Student: The target is an LpdD-like chaperone-like domain-containing protein from Thermodesulfobacteriota. Its site is a helical surface where hydrophobic side chains lie among charged ones.

Target sequence: MDDKSPVLSVETGGYSVFAQCRRMGRDFLVAVWGGEPHIGAVAMAQPRPKLQEPNKISATASVFCYVGHKDDEVAKIMAEKIAADLNTRVVVAAGMHWDNLTRCGLRQVLSNVEELTLQVIGELKNVSEDRMNR

Starting minibinder, 68 residues: NWSGRDPADISLFDIAQMTLEDLAEFIEAYKAKIAELERQGADPERIEELKGDLAFAIARFRRKAAHQ

Predicted structure:
Amino acid sequence: MDDKSPVLSVETGGYSVFAQCRRMGRDFLVAVWGGEPHIGAVAMAQPRPKLQEPNKISATASVFCYVGHKDDEVAKIMAEKIAADLNTRVVVAAGMHWDNLTRCGLRQVLSNVEELTLQVIGELKNVSEDRMNR
Amino acid sequence: NWSGRDPADISLFDIAQMTLEDLAEFIEAYKAKIAELERQGADPERIEELKGDLAFAIARFRRKAAHQ
């Protein structure tokens, strides 16, 4: 049984970002990288009902960061969005680096991360549906 | 929440995490701040940077609104 997704990517503007997902029972592990890849931060998120809208799901992440606050923000953003949308626990490990990244470049990286997150959610929903249909 | 902070001091990561409602308020405040700085003769390079951030916020607002 293949518990690992293909590598997903968003390459707009030359700031390519990549993700690969592994199913671990009901939970997911997501690796995210770009530029000079590494592991800069890990976010562990779990879903919870929203306090004022209990029919809606949010998520809270705990973040561990080695170096660079950029990876921790990316890991957190992705982990919380994925956990909330899938209503499942998720770990995101992220590491991205580009030398001399400009503010314009960072805007493109964050836009690509947003699109990549939607692709990951779509991929993981398909994996969940396939398992339920077996 | 960005409320009570100078819009020009809000990070791209903060913008990336805003809700649809917060983005709408932020975009209007940011436009006003840019206009104020232009009237004051602020550095053109700084103005262009802030306009880029505004465009980033507007694009995120449109995407979030489309998914609501």

What evidence do we have?

Tutor: All structures and outcomes here are computed predictions, with no binding measurements behind them. Each round makes replacements in the binder and is compared with the parent sequence, the best design so far.

Student: Round 1 is Q17M, in binder helix 1. Gln17 hydrogen-bonds to target Lys76 and rests against Ile77. What happens?

Tutor: Predicted affinity is essentially unchanged, so the parent sequence stays. Met17 touches both target residues without the hydrogen bond; nonpolar contact may make up for its loss.

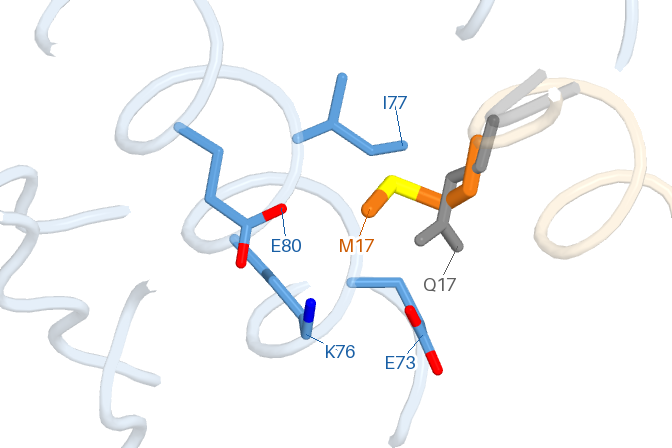
Q17M near target Lys76 and Ile77, with the old side chain gray, the new one orange and target residues blue. These views use one predicted model apiece and draw its polar contacts as dashes; the description keeps to bonds found in a majority of the models.

Student: Round 2 is F13L, also in helix 1. Phe13 lies against target Lys70, Glu73, Leu106 and Leu110.

Tutor: This scores below the parent sequence and is dropped. Leu13 keeps the other contacts but loses target Leu106, suggesting that the aromatic ring spans more of this surface than leucine can.

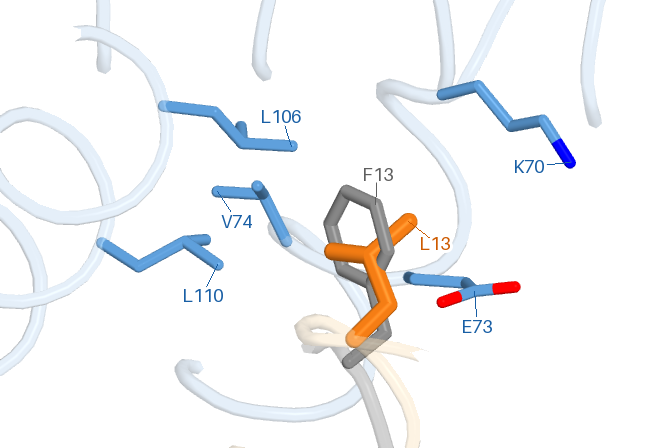
F13L beside target Lys70, Glu73, Leu106 and Leu110.

Student: What about L12F in round 3? The binder's neighboring Leu12 nestles against target Arg103, Leu106 and Arg107.

Tutor: It gives a large predicted loss, and the binder can no longer be placed reliably. Phenylalanine is hydrophobic too, but its broad ring may not fit between the target's arginines. Leu12 stays.

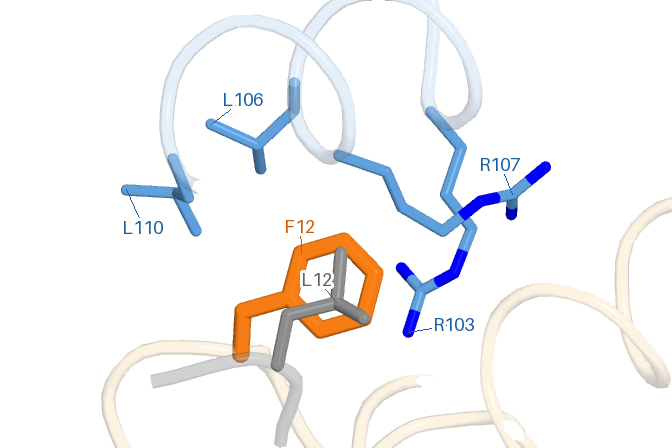
L12F beside target Arg103, Leu106 and Arg107.

Student: Round 4 combines L12I with E49M, F56S and R60K in helix 3. Glu49 forms a salt bridge with target Arg103 and a backbone hydrogen bond to Arg107. Phe56 covers target Arg107 and Leu110, while Arg60 pairs with target Glu114.

Tutor: The calculation strongly disfavors the set, leaving no dependable arrangement, and it is discarded. Removing a charge partner and an aromatic surface could both hurt, but no single replacement can be blamed.

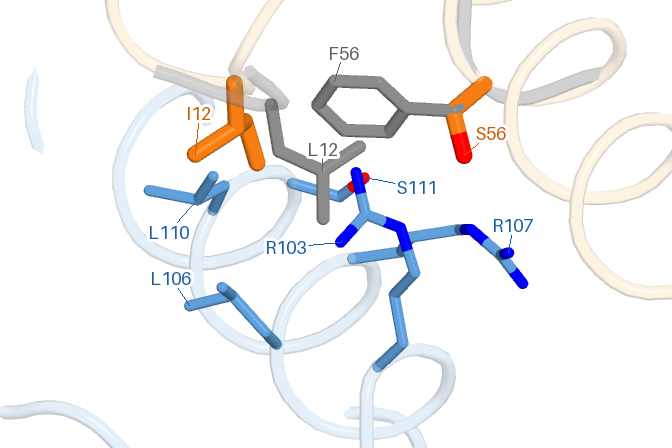
L12I and F56S laid onto the earlier design's pose, near target Arg103, Arg107 and Leu110.

Student: Round 5, F13S, puts a small polar side chain where the ring meets target Leu106 and Leu110.

Tutor: Predicted affinity is far lower, and the binding geometry becomes uncertain. Serine probably leaves those leucines without a nonpolar partner. Phe13 is retained.

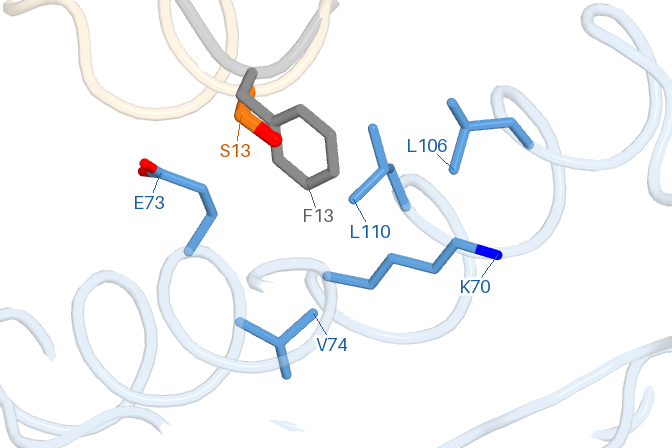
F13S near target Glu73, Leu106 and Leu110.

Student: Round 6 brings S3P in a loop, L12P and D14E in helix 1, and A35E in helix 2. Of the original residues, only Leu12 consistently touches the target.

Tutor: Together they are predicted to impair binding and are not kept. Pro12 still meets target Arg103, Leu106 and Arg107, but binder Glu49 loses its backbone hydrogen bond to Arg107. Proline might shift how the binder sits, though this round cannot isolate its effect.

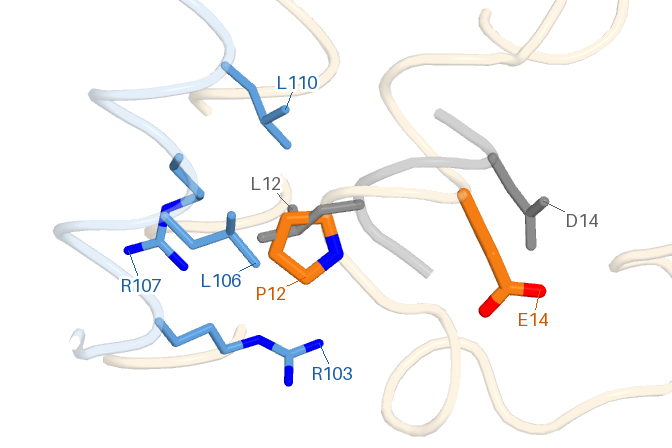
L12P and D14E, with target Arg103, Leu106 and Arg107.

Student: Round 7 changes helix 3 with E49D, G52S, R60E and R63L. Glu49 pairs with target Arg103, the Gly52 backbone hydrogen-bonds to target Arg107, and both binder arginines form salt bridges with target Glu114.

Tutor: The variant scores far below the parent sequence, which stands. No trustworthy complex emerges. Exchanging those arginines for an acid and a leucine plausibly turns attraction to Glu114 into repulsion, although the other replacements may contribute.

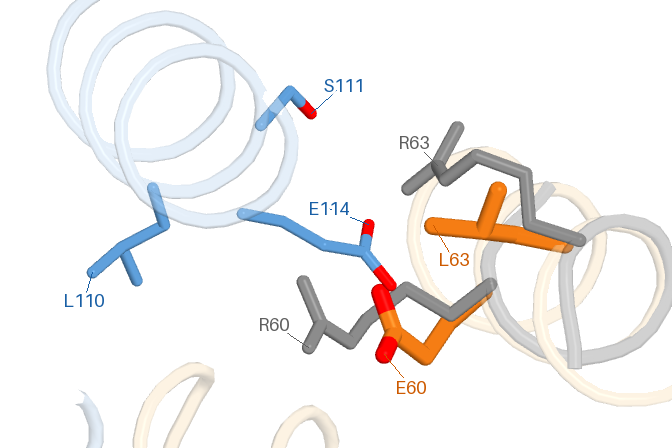
R60E and R63L laid onto the earlier design's pose, near target Leu110, Ser111 and Glu114.

Student: In round 8, L12R replaces the leucine lying against target Arg103, Leu106 and Arg107. How does it fare?

Tutor: It is predicted to impair binding severely and is rejected. The binder's placement is unresolved, but a long, positive side chain would likely crowd and repel the target's arginines.

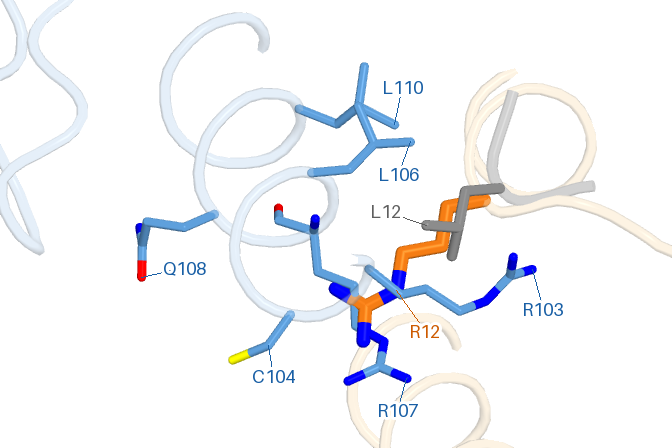
L12R laid onto the earlier design's pose, beside target Arg103, Leu106 and Arg107.

Student: Round 9 is F13V, at the ring that stretches from target Lys70 and Glu73 to Leu106 and Leu110.

Tutor: The predicted loss is large, with no clear docking position, so Phe13 remains. Hydrophobicity alone seems insufficient: short valine and serine both fare worse than leucine, which points to reach as a requirement.

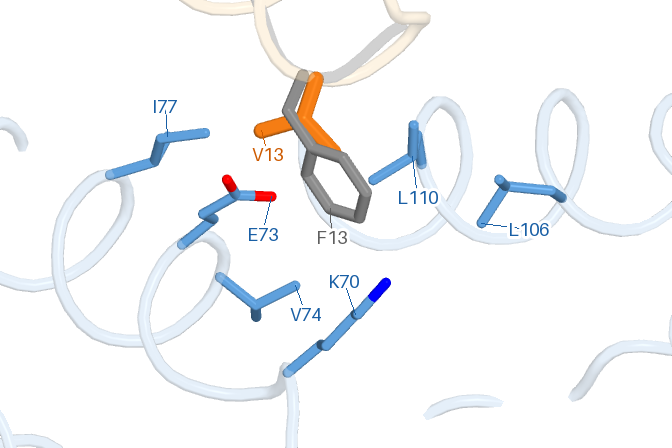
F13V near target Glu73, Val74, Leu106 and Leu110.

Student: Round 10 joins L12D, F13W, E49D and G52Q. Between them, the original residues contact target Arg103, Leu106, Arg107 and Leu110, plus Lys70 and Glu73.

Tutor: This combination is heavily disfavored by the calculation and set aside. Its contacts cannot be read with confidence. Burying aspartate in place of leucine could be costly, and tryptophan or glutamine could crowd the interface, but their effects are entangled.

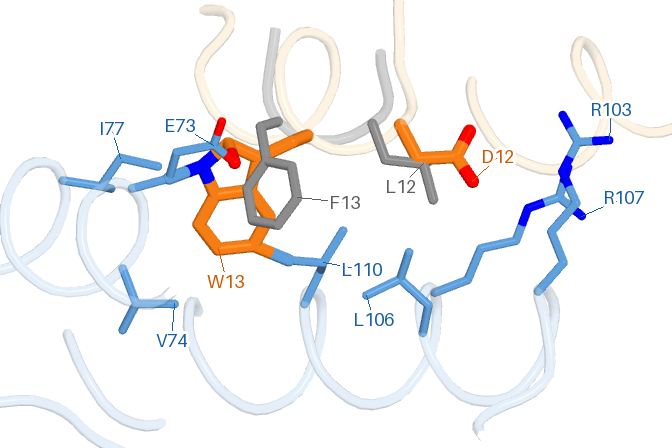
F13W and L12D near target Glu73, Arg103, Leu106 and Leu110.

Student: Round 11 has F13L, E49R, G52M and R60Y. Phe13 touches the target's leucines, Glu49 its Arg103, Gly52 its Arg107 and Arg60 its Glu114.

Tutor: Predicted affinity is much lower, without a credible bound structure, so the parent sequence continues. F13L alone costs less, implying that the others add damage. Binder Arg49 facing target Arg103 is one possible cause.

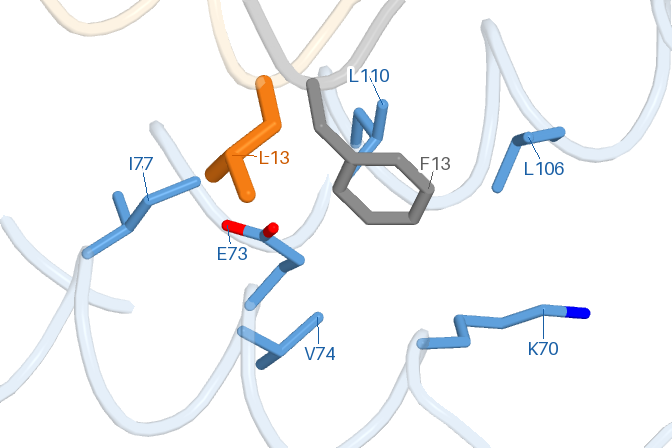
F13L laid onto the earlier design's pose, near target Glu73, Leu106 and Leu110.

Student: Round 12 is H67R, near the end of helix 3. His67 only grazes target Leu118.

Tutor: That is a large predicted gain, and the variant becomes the parent sequence. Arg67 forms a salt bridge with target Glu114 and lies against Leu118. Arginine probably suits this spot because its long stem supplies nonpolar contact while its positive tip joins binder Arg60 and Arg63 around the acid.

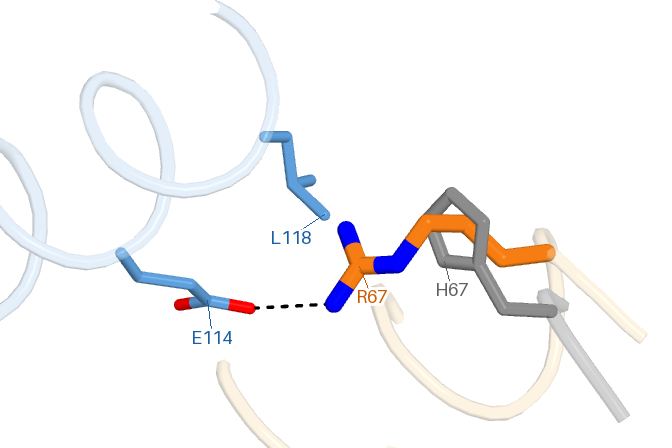
H67R beside target Glu114 and Leu118.

Student: Round 13 makes S3E in the loop, D22E in helix 2, and E45D and K64A in helix 3. None of the original residues has lasting contact with the target.

Tutor: The set is predicted to improve binding, and all four join Arg67 in the parent sequence. The new residues make no steady target contact either, so contacts do not explain the gain, and no one replacement earns the credit.

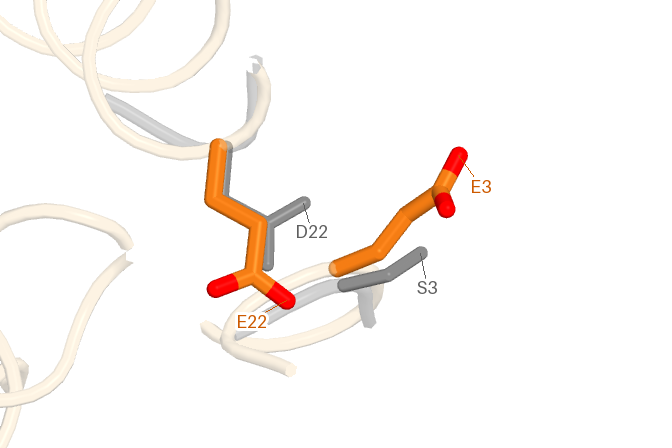
S3E and D22E, with no target residue near enough to draw.

Student: Round 14 tries L12P alone, where leucine meets target Arg103, Leu106 and Arg107.

Tutor: It scores below the updated parent sequence, so leucine is kept. Pro12 touches the same residues, and binder Gln17 gains a hydrogen bond to target Glu73. Those contacts do not account for the loss; proline may fill the space less fully or strain the helix.

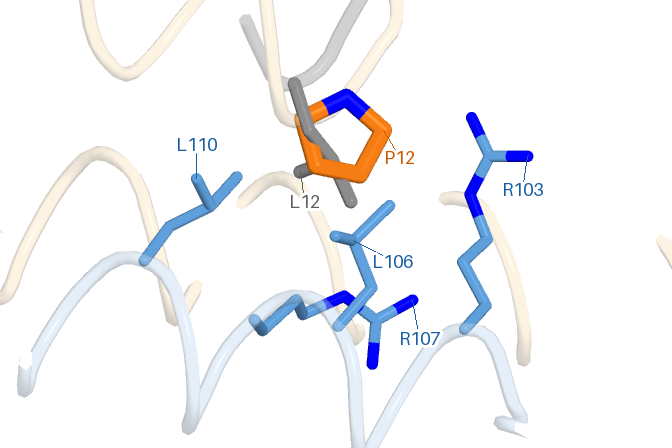
L12P beside target Arg103, Leu106 and Arg107.

Student: Round 15 is F56N. The Phe56 ring rests on target Arg107 and Leu110.

Tutor: The calculation sharply disfavors it and finds no convincing placement, so Phe56 stays. Small, polar asparagine presumably cannot cover the leucine and the arginine's stem as a ring does. That also fits round 4, which includes serine here.

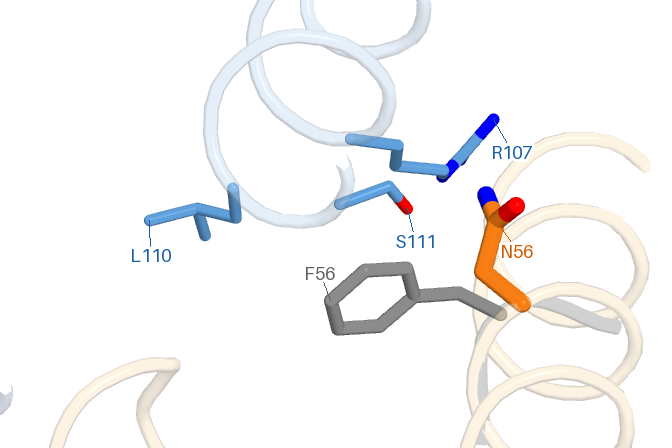
F56N laid onto the earlier design's pose, near target Arg107, Leu110 and Ser111.

Student: Round 16 is K31I, in helix 2, where Lys31 has no regular partner on the target.

Tutor: Predicted affinity is about level, and the replacement is not adopted. Ile31 also lacks a steady target contact, which may be why the change matters little.

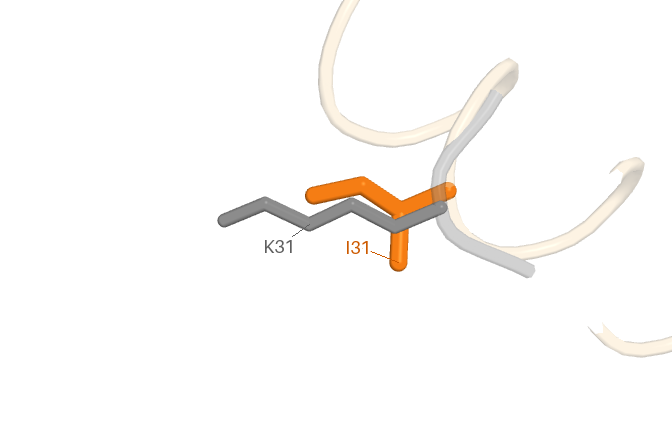
K31I, with no target residue close enough to show.

Student: Which design comes out best overall?

Tutor: The one from round 13, carrying S3E, D22E, E45D, K64A and H67R. It scores far above the start, and its interface is predicted with confidence.

Final sequence: NWEGRDPADISLFDIAQMTLEELAEFIEAYKAKIAELERQGADPDRIEELKGDLAFAIARFRRAAARQ

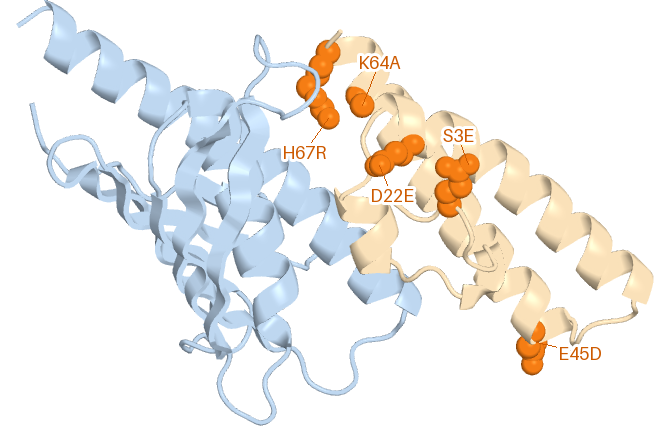
The final complex, with the target pale blue, the binder pale orange and side chains that differ from the start as orange spheres.

Student: So what does this target want from a binder?

Tutor: The predictions favor a closely fitted hydrophobic center: binder Leu12, Phe13 and Phe56 against target Leu106, Leu110 and the adjoining arginines. Position 12 does best with leucine, while 13 and 56 prefer phenylalanine to the smaller residues tried. Position 17 accepts glutamine or methionine.

Around that center, the favored design matches charges. Binder Glu49 and Asp53 face target Arg103 and Arg107, while binder Arg60, Arg63 and Arg67 pair with target Glu114. Among these, only Arg67, which also reaches target Leu118, is tested in isolation. The predictions argue against a ring, a positive charge or proline at 12, against shrinking either phenylalanine and, more tentatively, against reversing the charge at 49 or 60.